# Editing a nanobody against an SseB N-terminal domain protein

The target is an SseB protein N-terminal domain-containing protein from Streptosporangiaceae.

Target sequence: MSDIPLFVPIRIGASFLSLRLFRTPSGTRTAVAFSSSARLAEVLGAEQPWTRISEPGLRGLLQDLGVVGVVVDPTVTPVQRVA

Starting nanobody, numbered sequentially along its chain: QVQLVESGGGLVQPGGSLRLSCAASGFTIDDYLMAWFRQAPGKEREGVSWLIIKYGMTTYVDSVKDRFTISRHNANNTVYLQMNMLKPEDTAIYYCAALGRSKRPGVIYGFDYWGQGTQVTVSS

Computed backbone of the complex, before any changes:
């Protein structure tokens, strides 16, 4: 039942995988998620690796990382990769 | 006593399908990043697909997106790679790997455990 997956930017190396986080103007870390990989590519670039995750999975991951915020489908003008 | 044992490889015609299995023993896959890698003759080993079960995260290298699906079966402590629409370029030895979790911010890694590999050959 869940649904529509979310797409989140990641960093992949030979022996690691991590979530790409952004900072708000106050310095707080935030995640960014997209409703499609096409929208992710428009905002973050076609070369940005991403992963597919359910909303409950993302909430669990963010809790474990201590990340408070998430922005879904930032507009064409989120201040770069900010949050 | 950690073991990863791959199976399901073989010879298949282009356009065909295969399902690889990776049976894990000595640990539960729930706590690991489980991955498939492959190595074609004369090439470097490359990542194919990654699964972190705890978060339901799946990732694929671009060349196999929409053709390969990584999944798991907890009762058997087994990870699968369903490979559809196979091409000659998919010919390689496929390896299962497991990386342990880290609590460090935003990063997951640990020891590399590798299976011995299973050969996949796509040829008419």
């Amino acid at each position: 039942m869940s649904d529509i997956p979310l797409f989140v930017p990641i960093r992949i190396g030979a022996s690691f995988l991590s979530l790409r986080l952004f900072r708000t103007p106050s310095g707080t870390r935030t995640a960014v998620a997209f409703s499609s990989s096409a929208r992710l590519a428009e905002v973050l670039g076609a070369e940005q690796p991403w992963t597919r995750i359910s909303e409950p999975g993302l909430r669990g991951l963010l809790q474990d990382l201590g990340v408070v915020g998430v922005v879904v489908d930032p507009t064409v003008t989120p201040v770069q990769r900010v949050a | 006593q950690v073991q990863l044992v791959e199976s399901g490889g073989g010879l298949v015609q282009p356009g065909g399908s295969l399902r690889l299995s990776c049976a894990a023993s000595g640990f539960t896959i729930d706590d690991y990043l489980m991955a498939w890698f492959r190595q074609a003759p004369g090439k470097e080993r490359e990542g194919v697909s990654w699964l972190i079960i705890k978060y339901g995260m799946t990732t694929y290298v671009d060349s196999v997106k929409d053709r390969f699906t990584i999944s798991r079966h907890n009762a058997n402590n087994t990870v699968y790679l369903q490979m559809n629409m196979l091409k000659p370029e998919d010919t390689a030895i496929y390896y299962c790997a497991a990386l342990g979790r880290s609590k460090r911010p935003g990063v997951i890694y640990g020891f590399d455990y590798w299976g011995q590999g299973t050969q996949v050959t796509v040829s008419s």

Every structure and binding outcome here is predicted by computation, and none is measured.

## Trial 1: W50V, K54R, Y55R

In the binder's CDR2 loop, Trp50 rests on target Ile12 and Leu17, Lys54 forms a salt bridge with target Asp64, and Tyr55 lies along the target helix at Gly60, Leu61 and Asp64, hydrogen bonding to the last. What happens with valine at 50 and arginines at 54 and 55?

The variant ranks worse than its parent sequence, the starting design, and cannot be placed reliably on the target. Arginine preserves the charge at 54, so lost aromatic packing is a plausible cause.

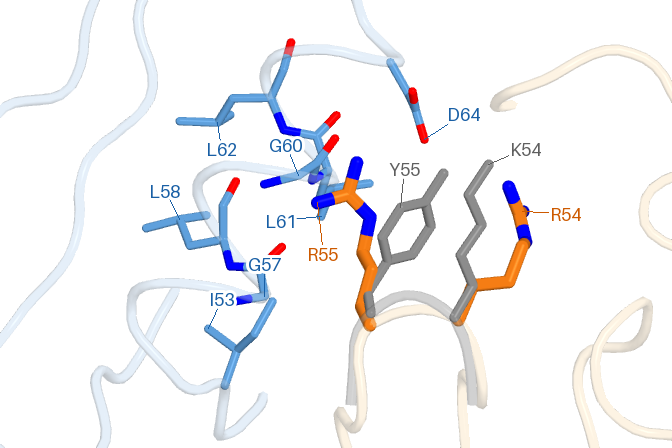
Y55R and K54R near target Gly60, Leu61 and Asp64, with old side chains gray, new ones orange and target residues blue. Throughout, dashed lines are the polar contacts of just the one model drawn; the discussion ignores those that don't recur across predictions.

## Trial 2: Y55M, G56S, Y109N

How does methionine fare in place of the helix-binding Tyr55, with serine for Gly56, which grazes target Arg52 and Ile53, and asparagine for CDR3's Tyr109, which grazes target Ser15 and Phe16?

This is a poorer predicted binder, with no dependable binding geometry. Methionine is hydrophobic but lacks tyrosine's flat ring and hydroxyl, which may account for part of the loss.

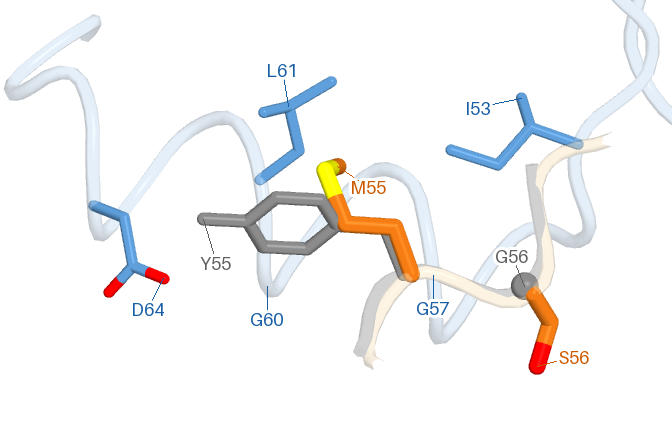
Y55M and G56S beside target Ile53, Leu61 and Asp64.

## Trial 3: T59S, D112Q

CDR2's Thr59 touches and hydrogen bonds to Thr51 on a target strand, while CDR3's Asp112 has no lasting contact. What follows when they become serine and glutamine?

The pair is predicted to weaken binding, and the pose becomes uncertain. Serine keeps the hydroxyl but drops a methyl group that may help packing, though removing the charge at 112 could also matter.

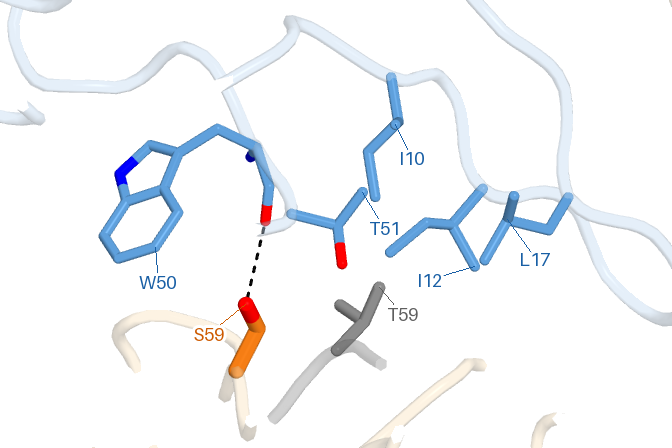
T59S among target Ile10, Leu17 and Thr51.

## Trial 4: G56A, T59R

What if both CDR2 positions grow, with alanine for Gly56, at the edge of target Arg52 and Ile53, and arginine for Thr59, the partner of target Thr51?

The design underperforms in silico and finds no convincing placement. A long, charged arginine probably cannot reproduce threonine's close fit, and alanine may restrict the loop's backbone.

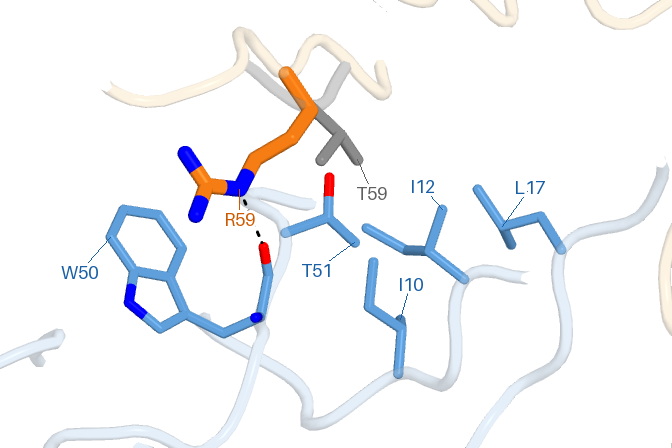
T59R with target Ile10, Trp50 and Thr51.

## Trial 5: Y55F, I108L

Binder Tyr55 hydrogen bonds to target Asp64, and CDR3's Ile108 pairs its backbone with that of target Leu17. How do their close relatives, phenylalanine and leucine, compare?

They rank worse, leaving the complex poorly defined. Phenylalanine retains the ring without the hydroxyl, and leucine favors extended backbones less than isoleucine does. Either difference could be responsible.

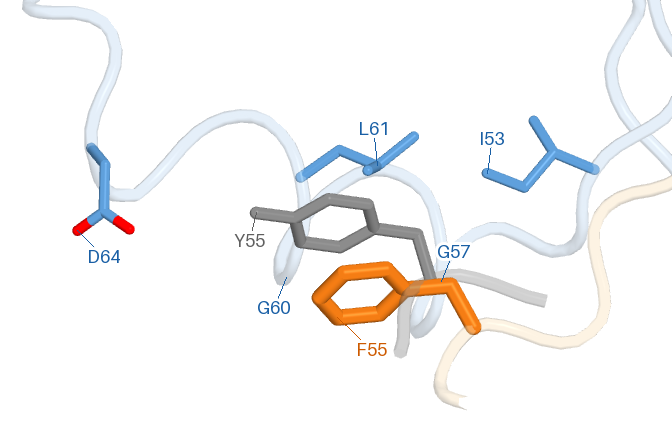
Y55F next to target Gly60, Leu61 and Asp64.

## Trial 6: Y55S, I108L, Y109L

What comes of shrinking Tyr55 to serine on the target helix, while leucines replace Ile108, backbone partner of target Leu17, and Tyr109, which brushes target Ser15 and Phe16?

Predicted binding weakens, and no trustworthy pose emerges. Serine has a hydroxyl but is probably too short to stand in for tyrosine, although the CDR3 edits may share the blame.

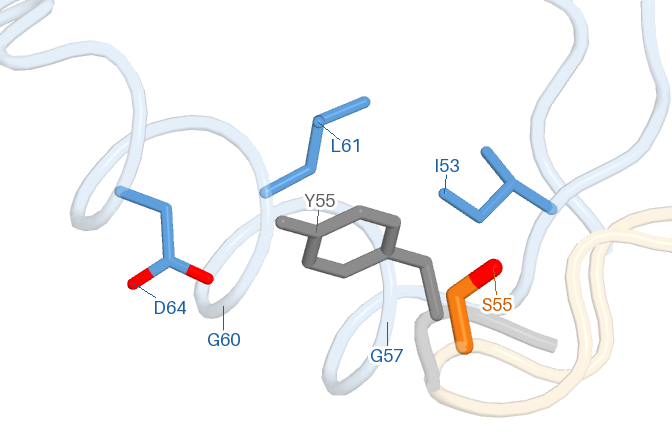
Y55S alongside target Gly57, Leu61 and Asp64.

## Trial 7: Y55F, V107L, Y109Q

Tyr55 gives up the hydroxyl it offers target Asp64. In CDR3, Val107, resting on target Ser18, becomes leucine, and the lightly engaged Tyr109 becomes glutamine. Where does this combination rank?

It ranks worse than the parent sequence, with its position on the target unresolved. Both designs containing Y55F fall behind, which suggests that the hydroxyl matters, though neither isolates it.

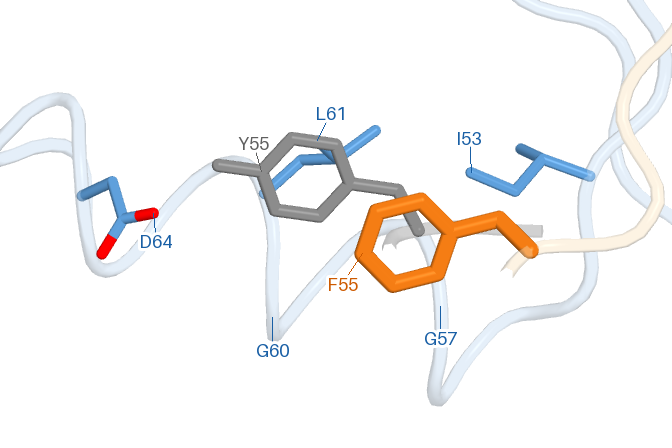
Y55F with target Ile53, Leu61 and Asp64.

## Trial 8: G100A, S102N, Y109F

In CDR3, Gly100 and Ser102 have no persistent target partner, and Tyr109 only skims target Ser15 and Phe16. What do alanine, asparagine and phenylalanine do in their places?

They make a better predicted binder, which becomes the parent sequence. Ala100 and Asn102 gain no steady contact, Phe109 skims the same residues, and binder Val107 loses its packing against target Ser18. The contacts do not explain the gain.

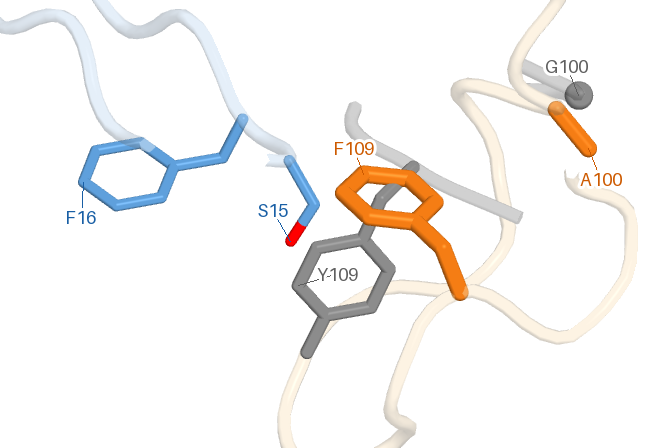
Y109F and G100A, shown with target Ser15 and Phe16.

## Trial 9: M57L, T59Q, F109D

CDR2's Met57 nestles against target Leu17, Thr51 and Ile53, while Thr59 touches target Ile10 and bonds to Thr51. What happens when they become leucine and glutamine, and aspartate replaces Phe109 beside target Phe16?

The variant ranks far worse and has no reliable pose. Branched leucine and the longer, polar glutamine may fit these strands badly, and aspartate puts a charge near an aromatic ring.

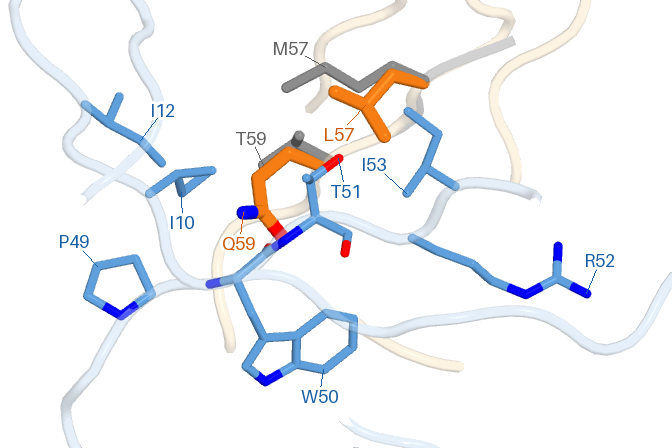
M57L and T59Q by target Ile10, Thr51 and Ile53.

## Trial 10: V107T, I108T, F111I

In the parent sequence, CDR3's Val107, Ile108 and Phe111 hold no steady contact with the target. How does the design respond to threonines at 107 and 108 and isoleucine at 111?

It outperforms the parent sequence in silico, and all three edits carry forward. Thr107 pairs backbones with target Leu19 and touches Leu21, Thr108 rests on target Ser18, and Ile111 packs and pairs backbones with target Ser15. Binder Leu33, Thr59 and Leu99 also gain packing. Threonine suits extended strands while adding polarity, so the edits may together help CDR3 lie along the target strand.

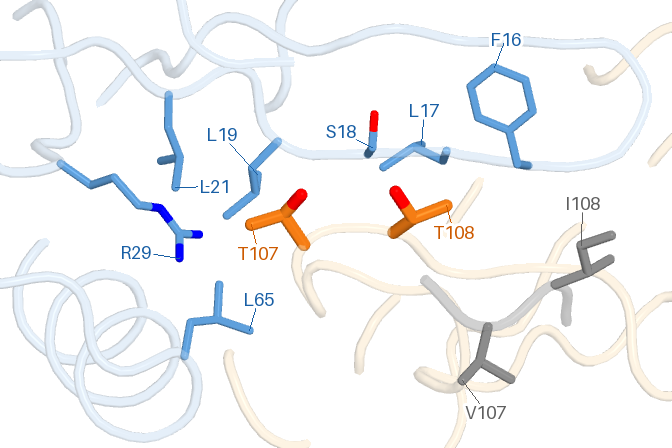
I108T and V107T along target Ser18, Leu19 and Leu21.

## Trial 11: T59N, R101L, T108Y

Thr59 bonds to target Thr51, CDR3's Arg101 forms a salt bridge with target Asp64 and touches Leu65, and Thr108 sits on target Ser18. What is the effect of asparagine, leucine and tyrosine, respectively?

The result is a far poorer predicted binder that cannot be positioned with confidence. Leucine cannot keep the salt bridge, and the other edits may spoil sites suited to compact threonines.

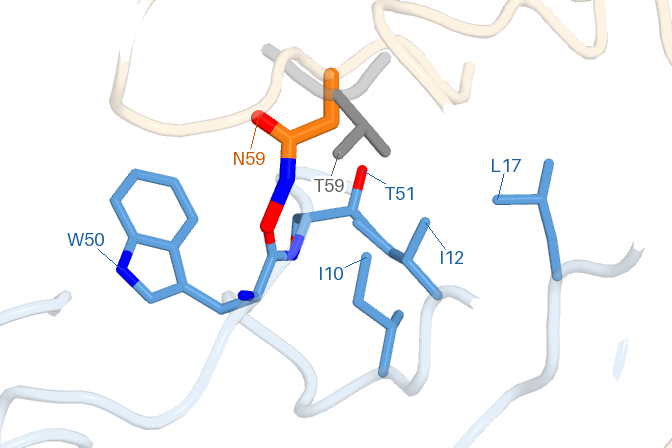
T59N near target Ile10, Leu17 and Thr51.

## Trial 12: K103E, T107V, G110E

Glutamates replace CDR3's Lys103, which has no regular partner, and Gly110, which brushes target Ser15 and Phe16. Thr107, on target Leu19 and Leu21, returns to valine. How does the ranking respond?

It is about level, and the parent sequence stays. Val107 rests on target Phe16 instead, the backbone of binder Gly106 bonds to target Ser18, and neither glutamate finds a firm partner. The new contacts may simply offset those lost.

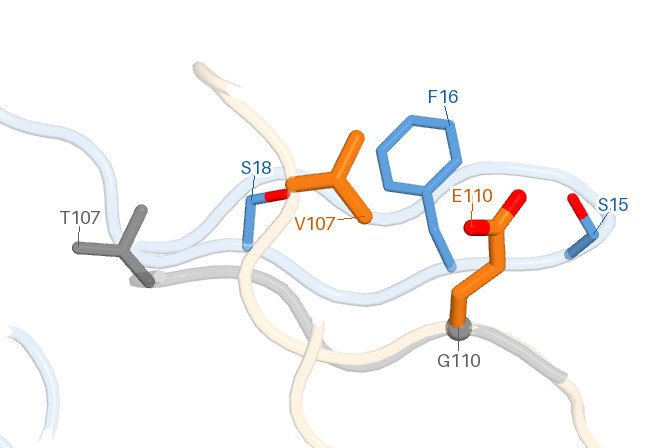
T107V and G110E with target Ser15, Phe16 and Ser18.

## Trial 13: G56S, G106D, I111R

Binder Gly56 lightly touches target Arg52 and Ile53, Gly106 grazes target Leu65, and Ile111 holds target Ser15. What do serine, aspartate and arginine bring to these positions?

They are predicted to weaken binding, and the nanobody shifts. Ser56 only brushes target Arg52, while Asp106 and Arg111 make no stable contact. Despite new packing elsewhere, binder Thr58 loses its backbone bond to target Arg52, and Thr59 lets go of target Thr51. Loosening both loops from their earlier footing likely explains the decline.

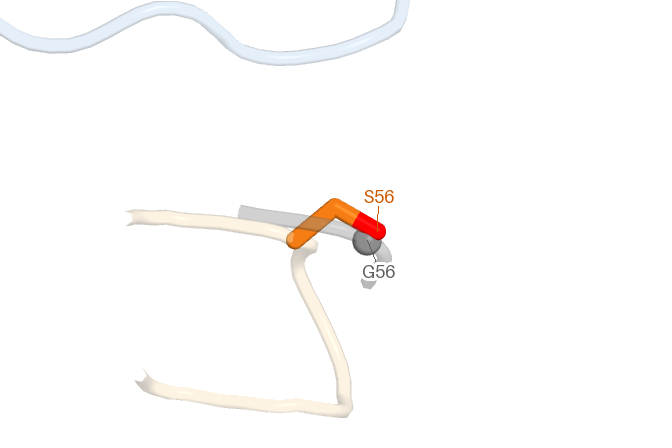
G56S, with no target residue near enough to draw.

## Trial 14: P105R, T107V, I111A

CDR3's Pro105 just reaches target Arg29, Thr107 engages target Leu19 and Leu21, and Ile111 lies on target Ser15. How do arginine, valine and alanine fare there?

The design ranks worse. Arg105 has no steady partner, yet Val107 and Ala111 keep the earlier contacts, and Val107 adds packing against target Leu19 and Leu65. The binder's framework also reaches target Ala14 and Ser15. These contacts leave the loss unexplained, a reminder that a broader interface need not rank better.

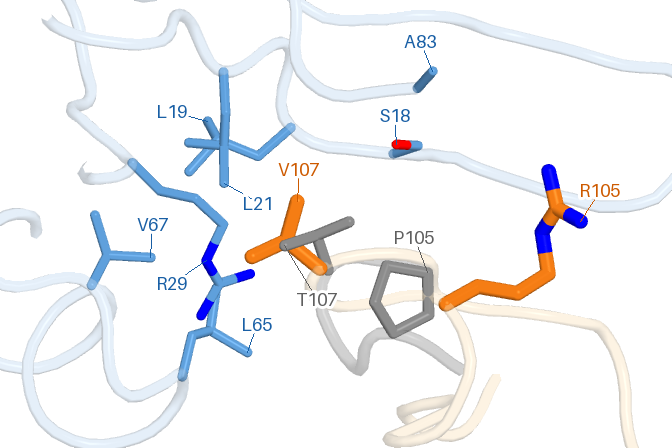
T107V and P105R with target Leu19, Leu21, Arg29 and Leu65.

## Trial 15: P105R, G110E

What happens when arginine replaces Pro105, at the fringe of target Arg29, and glutamate replaces Gly110, at the fringe of target Ser15 and Phe16?

The pair is predicted to strengthen binding and joins the parent sequence. Arg105 makes no lasting contact, but Glu110 touches and hydrogen bonds to target Ser15. Binder Phe37 also reaches that serine, Thr59 meets target Leu17, and Arg104 bonds to the backbone of target Asp64, while binder Leu33, Leu99 and Arg101 lose packing.

A firmer hold on Ser15 is a plausible reason. Each edit appears earlier in a design that does not improve, so the benefit may depend on their pairing or on keeping Thr107.

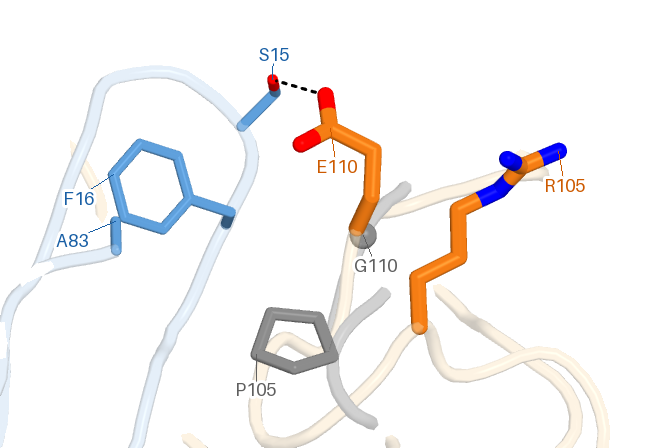
G110E and P105R with target Ser15, Phe16 and Ala83.

## Trial 16: M57F, F109V, E110R

Binder Met57 covers target Leu17, Thr51 and Ile53, Phe109 now pairs backbones with target Leu17, and Glu110 bonds to target Ser15. What comes of phenylalanine, valine and arginine in their places?

The variant underperforms heavily in silico, with no credible pose. A rigid ring may crowd the site that flexible methionine fills, and reversing the charge at 110 may disrupt the hold on Ser15.

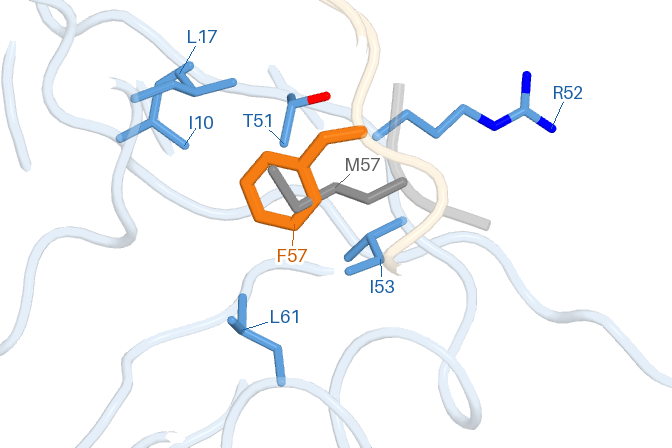
M57F amid target Leu17, Thr51 and Ile53.

## Trial 17: T59W, T107P

Thr59 fits against target Ile10, Leu17 and Thr51, bonding to the last. Thr107 hydrogen bonds to target Ser18 and Leu19 through both backbone and side chain, and touches Leu21 and Leu65. How do tryptophan and proline compare?

They give a poorer predicted binder. Trp59 lies on target Ile10 and Ile12 without the Thr51 bond. Pro107 retains a backbone bond to target Leu19 and rests on Leu19 and Leu21, but has neither a hydroxyl nor a backbone NH to donate. Binder Tyr55 and Glu110 also lose some packing. The forfeited hydrogen bonds probably outweigh the new hydrophobic contact.

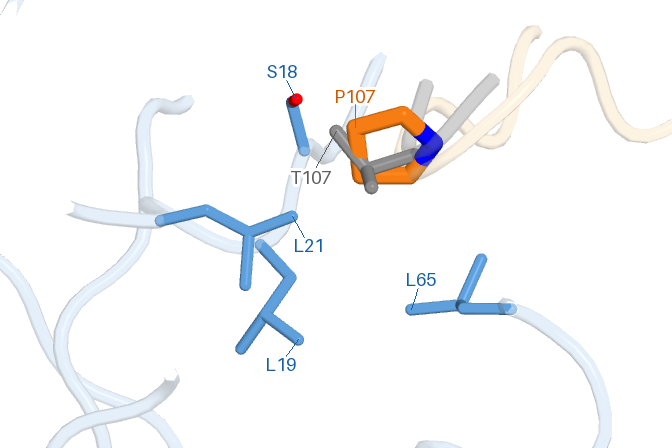
T107P against target Ser18, Leu19, Leu21 and Leu65.

## What does this target want from a binder?

The best design comes from trial 15 and ranks far better than the start, with a confidently predicted interface. It carries G100A, S102N, P105R, V107T, I108T, Y109F, G110E and F111I, all in CDR3.

Final sequence: QVQLVESGGGLVQPGGSLRLSCAASGFTIDDYLMAWFRQAPGKEREGVSWLIIKYGMTTYVDSVKDRFTISRHNANNTVYLQMNMLKPEDTAIYYCAALARNKRRGTTFEIDYWGQGTQVTVSS

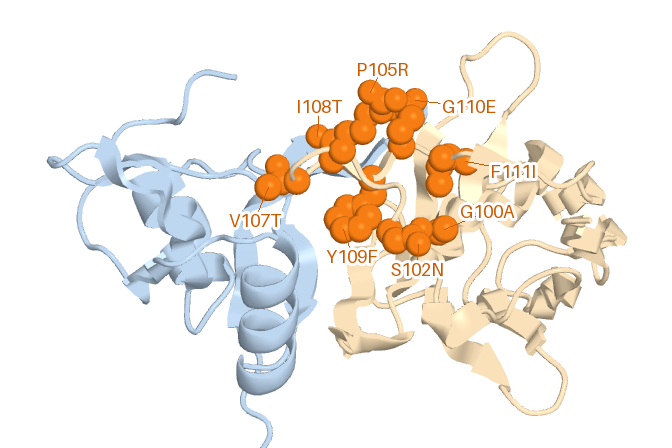
The final complex, with the target pale blue, the binder pale orange and side chains that differ from the start as orange spheres.

The predictions favor leaving CDR2 intact: aromatic Trp50 over target Ile12 and Leu17, positive Lys54 and hydroxyl-bearing Tyr55 at target Asp64, flexible Met57 on the strands, Thr58 pairing backbones with target Arg52, and compact Thr59 bonded to target Thr51.

In CDR3, they favor an extended stretch whose backbone pairs with target Leu19, Leu17 and Ser15. Its side chains are small, polar threonines at 107 and 108, hydrophobic residues at 109 and 111, and a hydrogen-bond acceptor at 110. Framework Phe37 and Trp114 close around target Ser15.

They disfavor replacing Tyr55 or Thr59, and designs with bulk at 108, proline at 107 or arginine at 110 or 111 also rank worse. Because every trial combines edits, these preferences are inferences about each position.